Scientist: The target is an OB-fold nucleic acid binding domain-containing protein from Paraburkholderia, possibly just one domain of it, and the binder is an antibody Fv.

Target sequence: MIVLSSDEVVLRLEHIAREEGRHTFISGRLRVDAEYVGDMGQVYFRVNGVGALRNAVIRAIDEARLNQTMMV

Starting Fv: VH: QVHLVQSGAEVKKPGASVKVSCKASGYTFTNSSMHWVRQAPGQRLEWMGWIYTNDGTTRYSQKFQDRVTITRDTSASTAYMELSSLRSEDTAVYYCALVIFIDDIHLKIIWGQGTMVTVSS VL: DIVMTQSPDSLAVSLGERATINCKSSQNLDYSEYGLTALAWYQQKPGQPPKLLFYWASTRASGVPDRFSGSGSGTDFTLTISSLQAEDVAVYYCHQFYKSPQTFGGGTKVEIK

Computed backbone of the complex, before any changes:
């Protein structure tokens, strides 16, 4: 079992979305939807239903991981 | 203000290769894709492929897949398109077009000035 | 490949009159779930690169005058110039970016009558 960095999770989301049209990542209360709309390379993200840029998605995953750790 | 400056006109013989550069001034490559589009004299625009500047992912038109390579140098804010095994029908103006993704629906698209490539024996 | 067909091939319009350019795609360009249609319009003048007018069929690009409008969905699209100006003499192209390879229409040349 490999624990991916938050950046690597986003890269994987982008790859899957470009190939399959969309993909969803869930971690605790965090939901990230990745959607490929238009053939221009850009994958669109929603964090808990709100549009977000790539760096904001990385930060949201980091925060979700820290919150889960602190709850232990 | 973002501007794209392409390398100068080229004259090539059949079978040769050409590499066209496209420098983006006033913009650091992020959240964008660089597209390459050509236009033969009197003809419609023809899409060749794109590179996503963040990670270097490429997608090519099947027509050009075996002959085109699109690359970028992020530190130089420059993209390159190399077309090999040139034929006379490759004579065209080659454009780069930078698509900047502003938010979840808004775009900015900037075109380079074009590079004439003439293939003749 | 998605074929983009423009009509007419050329159009002569008097100054101040309406110009209407049609574009038809061989496949549906809608992302209905998102209310988006992967179609763009460009203006190209001789010796110049294309200039973006509209994307997502009807979203106006920065700096495009109000007399231009883009409309349509599915497979049928229209670019309209409500009151033609001298600087609008150009070739106009539609462009699908729904799937690879991205394709352009054959162009519509707009001239002053």
């Amino acid at each position: 079992m490999i624990v991916l960095s938050s950046d690597e999770v986003v890269l994987r989301l982008e790859h899957i979305a470009r190939e399959e049209g969309r993909h969803t990542f869930i971690s605790g209360r965090l939901r990230v939807d990745a959607e490929y709309v238009g053939d221009m390379g850009q994958v669109y993200f929603r964090v808990n239903g709100v549009g977000a840029l790539r760096n904001a998605v990385i930060r949201a995953i980091d925060e979700a991981r820290l919150n889960q750790t602190m709850m232990v | 203000q973002v501007h794209l400056v392409q390398s100068g006109a080229e004259v090539k013989k059949p079978g040769a290769s050409v590499k066209v550069s496209c420098k983006a001034s006033g913009y650091t490559f992020t959240n964008s894709s660089m597209h390459w589009v050509r236009q033969a004299p009197g003809q419609r625009l023809e899409w060749m492929g794109w590179i996503y500047t963040n990670d270097g992912t490429t997608r090519y038109s099947q027509k050009f897949q075996d002959r085109v390579t699109i690359t970028r140098d992020t530190s130089a804010s420059t993209a390159y398109m190399e077309l090999s095994s040139l034929r006379s029908e490759d004579t065209a103006v080659y454009y780069c077009a930078l698509v900047i993704f502003i938010d979840d629906i808004h775009l900015k698209i900037i075109w380079g000035q074009g590079t004439m490539v003439t293939v003749s024996s | 490949d998605i074929v983009m067909t423009q009509s007419p091939d050329s159009l002569a319009v008097s100054l101040g009159e309406r110009a209407t350019i049609n574009c038809k795609s061989s496949q549906n360009l809608d992302y209905s779930e998102y209310g988006l249609t992967a179609l763009a319009w460009y203006q190209q003048k001789p010796g110049q690169p294309p200039k973006l007018l509209f994307y997502w069929a009807s979203t106006r690009a920065s700096g495009v005058p109000d007399r231009f409008s883009g409309s349509g969905s599915g497979t049928d699209f229209t670019l309209t110039i409500s009151s033609l100006q001298a600087e609008d003499v150009a070739v106009y192209y539609c462009h699908q970016f729904y799937k690879s390879p991205q394709t352009f229409g054959g162009g519509t040349k707009v001239e002053i009558k």

Where is the site?

Colleague: It centres on the target's Tyr36 to Val43 loop, with neighbouring strands and helices. Numbering is sequential along each chain. Binder residues carry HC or LC, for heavy or light chain; all others are the target's. Every structure and binding effect here is computed, not measured.

Scientist: Each step is compared with the template, the best design so far. Is the starting binder improved by HC p.Phe101Tyr with LC p.Tyr31Leu and LC p.Trp56Phe?

Colleague: It appears not; predicted binding worsens. In CDR-H3, HC Tyr101 trades Met40 for Tyr44 and a hydrogen bond to the Gln42 backbone. In CDR-L1, LC Leu31 keeps Val37 but loses the tyrosine's packing and hydrogen bond at Gly38, while LC Phe56 in CDR-L2 leaves Val37. Thinner coverage of the loop may be the cost.

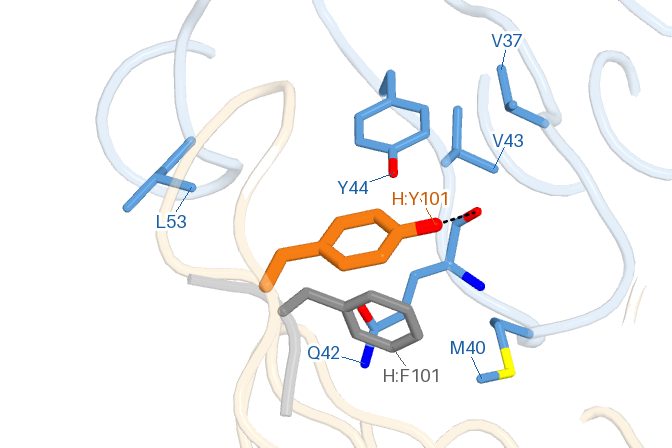
HC p.Phe101Tyr near Met40, Gln42 and Tyr44, with the old side chain gray, the new one orange and target residues blue. Here and below, any dashes link polar atoms that lie close in one sampled model; the text goes by what most predictions agree on, which may be fewer bonds.

Scientist: What would you expect HC p.Phe101His, HC p.Asp104Val and LC p.Gln102Tyr to do to binding?

Colleague: Probably weaken it greatly. They replace the ring against Met40 and Gln42, an aspartate grazing Tyr44, and a CDR-L3 glutamine bonded to the Asp39 backbone. No reliable pose emerges, so contacts cannot identify the cause.

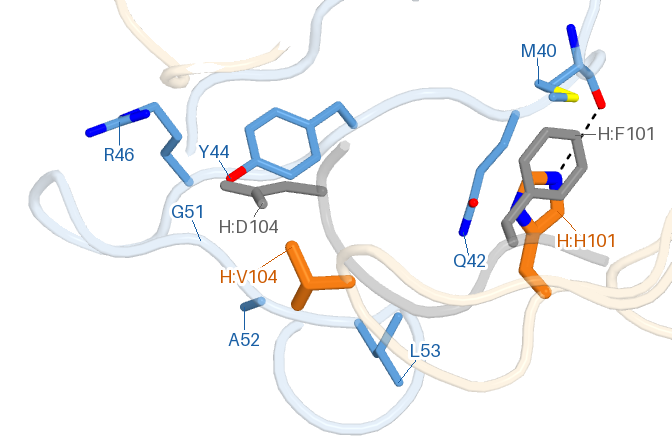
HC p.Phe101His and HC p.Asp104Val near Met40, Gln42 and Tyr44.

Scientist: How do HC p.Asn54Asp and LC p.Phe97Leu change affinity?

Colleague: They probably leave it unchanged. HC position 54, in CDR-H2, loses only a faint touch on Arg54. LC Leu97, in CDR-L3, gives up Gly38 but keeps Met40 and the backbone-to-backbone hydrogen bond with Asp39, which needs no aromatic ring.

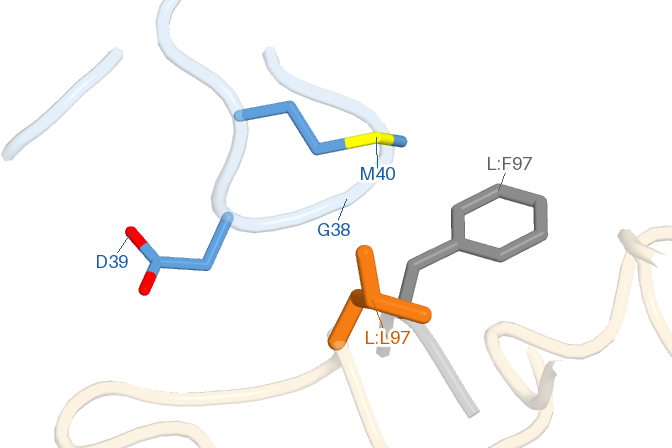
LC p.Phe97Leu beside Gly38, Asp39 and Met40.

Scientist: Does HC p.Phe101Tyr alone raise, lower or preserve binding?

Colleague: It is predicted to preserve it. The tyrosine leaves Met40, stays against Gln42, and hydrogen-bonds to Gln42 and the Val37 backbone. That looks like an even trade, and suggests the LC swaps caused the first step's loss.

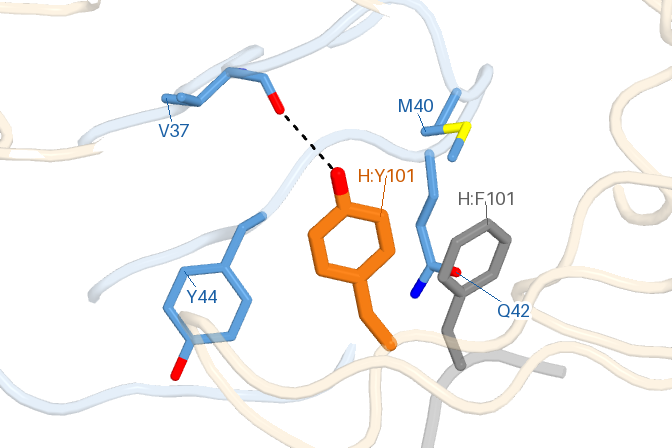
HC p.Phe101Tyr among Val37, Met40, Gln42 and Tyr44.

Scientist: Is the binder improved by HC p.Asp55Val?

Colleague: It appears so; predicted binding strengthens. This CDR-H2 aspartate forms a salt bridge with Arg18 but sits close to the negative Glu14. Valine packs on Arg54 instead, and HC Trp50 settles against Arg18. Removing the repulsion and adding packing plausibly outweigh the lost bridge. This becomes the template.

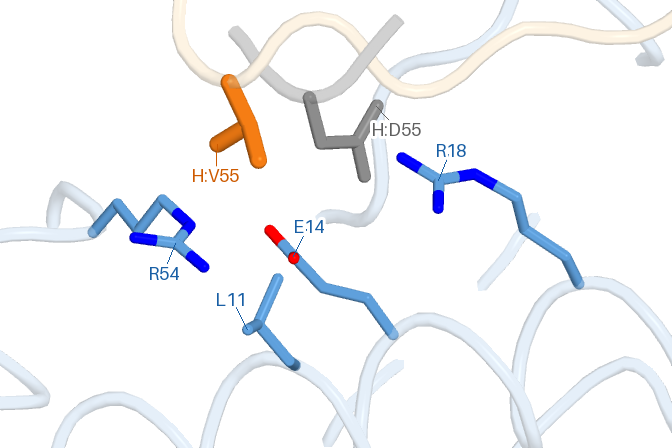
HC p.Asp55Val near Leu11, Glu14, Arg18 and Arg54.

Scientist: What would you expect from HC p.Phe101Leu, LC p.Tyr31Ile and LC p.Glu33Asp?

Colleague: Probably much weaker binding. HC Leu101 shifts from Met40 to Gly41, keeping Gln42, and LC Ile31 loses Gly38. In CDR-L1, the shorter LC Asp33 loses the glutamate's salt bridge to Arg22 and lies near the like-charged Glu35. HC Ser33 also loses its bond to the Met40 backbone. Any of these could contribute.

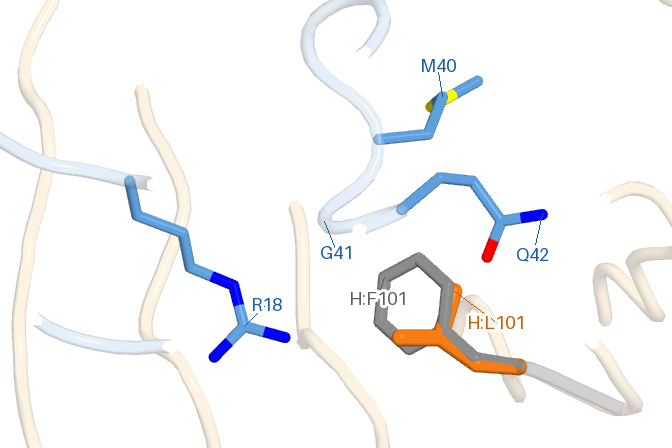
HC p.Phe101Leu near Met40, Gly41 and Gln42, with the old binder laid onto the new pose.

Scientist: How do HC p.Tyr52Asp and LC p.Phe97Leu change affinity?

Colleague: They probably lower it sharply. HC Asp52, in CDR-H2, exchanges the ring's packing on Gln42 for a salt bridge with Arg18. The pose shifts, and HC Trp50 loses Met40 and its bond to the Asp39 backbone. LC Leu97 behaves as it does in the earlier, neutral pairing, so I suspect the missing tyrosine.

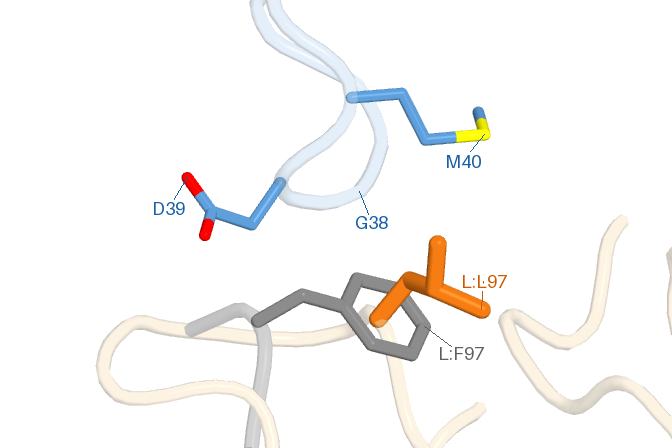
LC p.Phe97Leu next to Gly38, Asp39 and Met40.

Scientist: Do HC p.Val55Gln and LC p.Gln102Gly raise, lower or preserve binding?

Colleague: They lower it, by prediction. HC Gln55 leaves Arg54, touches Leu11 and hydrogen-bonds to Glu14 and Arg18, while LC Gly102 forfeits the glutamine's bonds to Asp39. New polar contacts must pay for displacing water, so they may not offset that loss.

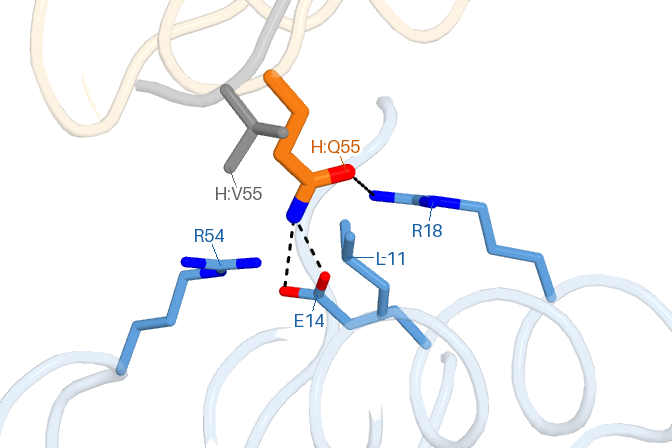
HC p.Val55Gln near Leu11, Glu14, Arg18 and Arg54.

Scientist: Is the template improved by HC p.Asp104Phe, HC p.Leu107Phe and LC p.Tyr31Phe?

Colleague: It appears so; modelled binding strengthens. In CDR-H3, HC Phe104 keeps Tyr44, bonds to it through its backbone and adds Val37. HC Phe107 reaches Met40, where leucine has no lasting contact. LC Phe31 loses the hydrogen bond to Gly38 but still covers Val37 and Gly38. Added hydrophobic packing is the likely benefit, and all three swaps enter the template.

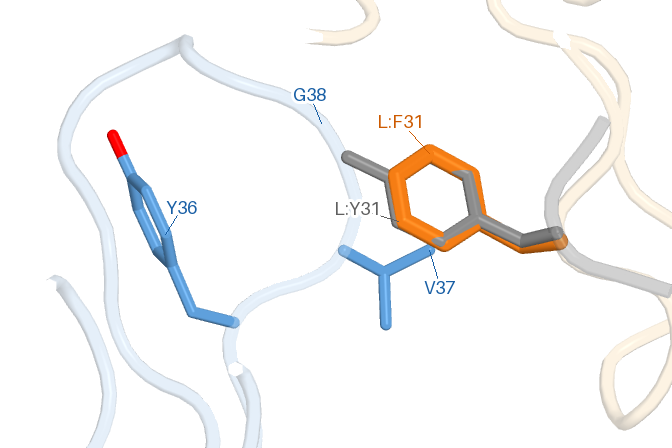
LC p.Tyr31Phe beside Tyr36, Val37 and Gly38.

Scientist: What would you expect the reversal HC p.Phe104Asp to do to binding?

Colleague: Probably nothing. Aspartate gives up Val37 and the backbone bond, but still packs on Tyr44 and forms a salt bridge with Arg46. Either chemistry seems acceptable, which points to HC Phe107, LC Phe31 or both for the previous gain. The template keeps HC Phe104.

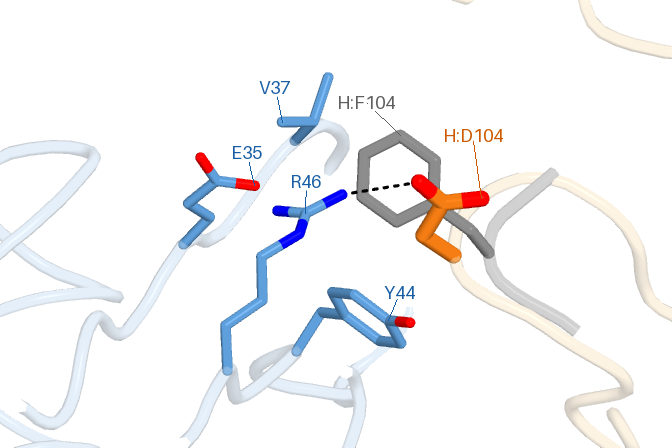
HC p.Phe104Asp near Val37, Tyr44 and Arg46.

Scientist: How do HC p.Arg59Gln and HC p.Phe107Gly change affinity?

Colleague: They probably lower it greatly. In the template, HC Arg59 of CDR-H2 forms salt bridges with Glu19 and Asp39 and bonds to the Arg18 backbone, while HC Phe107 covers Met40. Removing both the charge and the ring leaves no dependable pose, so their separate costs are unknown.

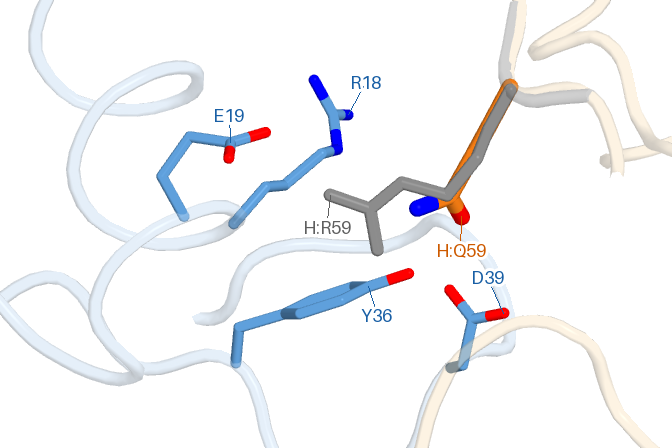
HC p.Arg59Gln near Arg18, Glu19 and Asp39, with the variant laid onto the earlier design's pose.

Scientist: Do HC p.Val55Asp and HC p.Phe104Leu raise, lower or preserve binding?

Colleague: They are expected to lower it. HC Asp55 regains the Arg18 salt bridge, along with the Glu14 repulsion. HC Leu104 keeps Tyr44 and trades Val37 for Gly51 and Leu53. Given the earlier single swaps at these positions, the returning aspartate is the likelier cause.

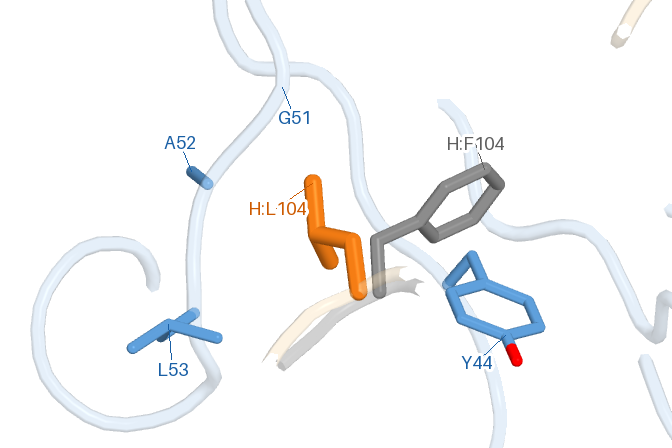
HC p.Phe104Leu near Tyr44, Gly51 and Leu53, with the old binder laid onto the new pose.

Scientist: Is the template improved by HC p.Tyr52Asn and HC p.Phe104Gly?

Colleague: It appears not; predicted binding worsens. HC Asn52 bonds to the Gly41 backbone but no longer packs on Gln42, and HC Gly104 only brushes Tyr44. HC Trp50 again loses Met40, as with HC Asp52, hinting that the tyrosine helps seat it. The glycine could also cost packing and loop rigidity.

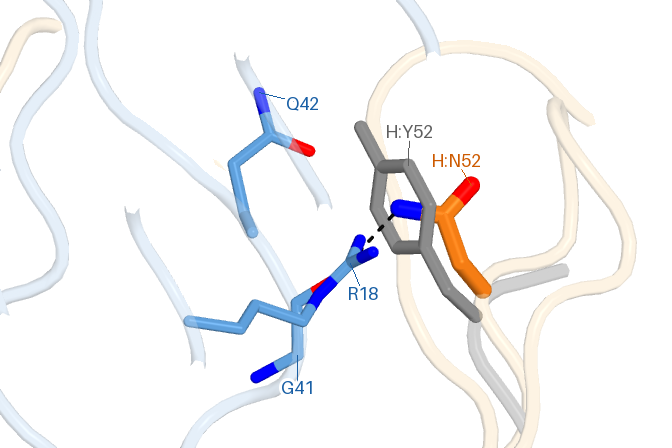
HC p.Tyr52Asn near Arg18, Gly41 and Gln42.

Scientist: What would you expect HC p.Phe107Tyr and LC p.Tyr98His to do to binding?

Colleague: Probably nothing. HC Tyr107 still lays a ring against Met40, and LC position 98, in CDR-L3, only skims Gly38 and Asp39 with either side chain. The extra hydroxyl seems to be accommodated.

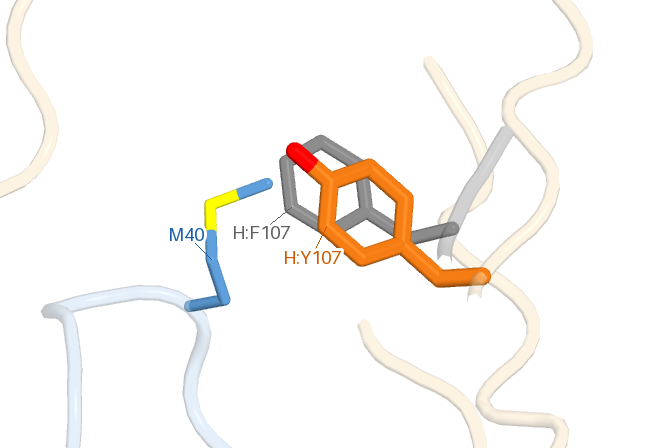
HC p.Phe107Tyr beside Met40.

Scientist: How does HC p.Ile105Leu change affinity?

Colleague: It probably leaves it unchanged. Neither side chain at this CDR-H3 position makes a consistent contact with the target here.

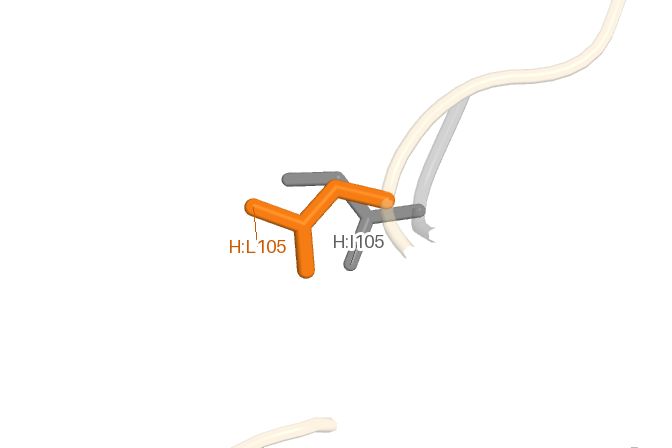
HC p.Ile105Leu, with no target residue close enough to be drawn.

Scientist: Do HC p.Phe101Tyr and LC p.Phe97Tyr raise, lower or preserve binding?

Colleague: They preserve it, according to the prediction. HC Tyr101 keeps Met40 and Gln42, and LC Tyr97 keeps Met40 and the backbone bond with Asp39. The rings do the same work, and the hydroxyls apparently add little.

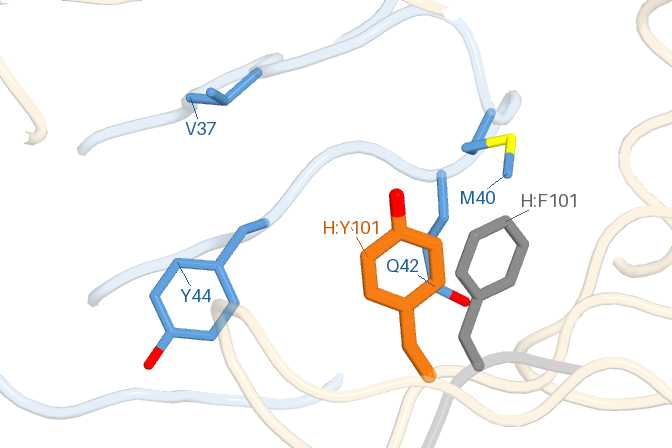
HC p.Phe101Tyr near Val37, Met40, Gln42 and Tyr44.

Scientist: Is the template improved by HC p.Phe101Ile with HC p.Ile105Leu?

Colleague: It appears so; predicted binding strengthens. HC Ile101 keeps Gln42 and moves from Met40 to Tyr44. HC Leu105 now packs on Val37 and Tyr44, while HC Phe104 releases Val37. HC Tyr52 also gains a hydrogen bond to Glu14. The leucine alone is neutral, so the smaller, branched isoleucine may let CDR-H3 repack, though it is never tried alone. Both swaps are kept.

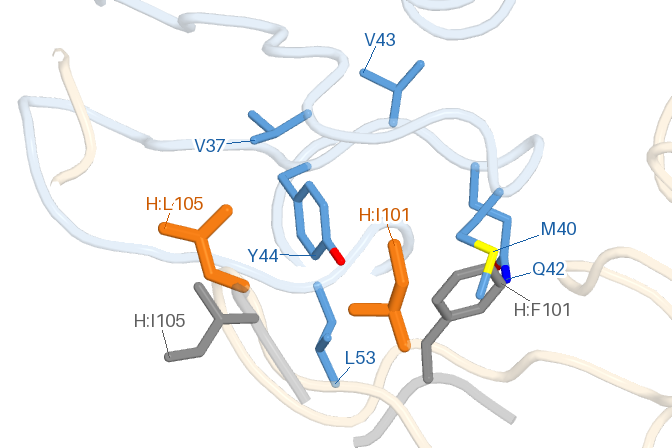
HC p.Phe101Ile and HC p.Ile105Leu near Val37, Met40, Gln42 and Tyr44.

Scientist: Which design is best overall?

Colleague: That one, with a confidently modelled interface and far better predicted binding than the start. It carries HC p.Asp55Val, HC p.Phe101Ile, HC p.Asp104Phe, HC p.Ile105Leu, HC p.Leu107Phe and LC p.Tyr31Phe.

Final Fv: VH: QVHLVQSGAEVKKPGASVKVSCKASGYTFTNSSMHWVRQAPGQRLEWMGWIYTNVGTTRYSQKFQDRVTITRDTSASTAYMELSSLRSEDTAVYYCALVIIIDFLHFKIIWGQGTMVTVSS VL: DIVMTQSPDSLAVSLGERATINCKSSQNLDFSEYGLTALAWYQQKPGQPPKLLFYWASTRASGVPDRFSGSGSGTDFTLTISSLQAEDVAVYYCHQFYKSPQTFGGGTKVEIK

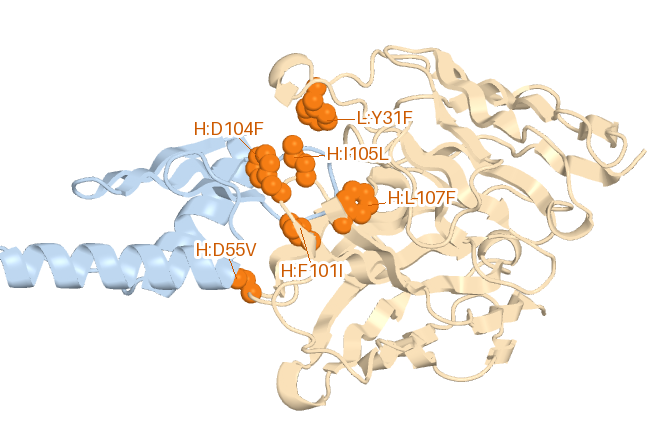
The whole final complex, with the target pale blue, the binder pale orange and side chains that differ from the start as orange spheres.

Scientist: So what does this target want from a binder?

Colleague: The predictions favor enclosing Met40 with large side chains: HC Trp50, an aromatic ring at HC 107, and phenylalanine, tyrosine or leucine at LC 97. Asp39 takes a positive charge from HC Arg59 and hydrogen bonds from LC Gln102. They also favor a ring at LC 31 over Val37 and Gly38, HC Tyr52 against Gln42, and LC Glu33 reaching Arg22, although those preferences rest on combined swaps.

Around Tyr44, the favored pairing is HC Ile101 with HC Leu105, while HC 104 accepts phenylalanine or aspartate. At HC 55, which ends up against Leu11, a small nonpolar side chain fares best.

The predictions argue against an acid at HC 55 near Glu14, against shrinking the rings at HC 52, HC 107 or LC 31, and against removing the partners of Asp39. On this surface, a new salt bridge or hydrogen bond is not by itself a sign of better modelled binding.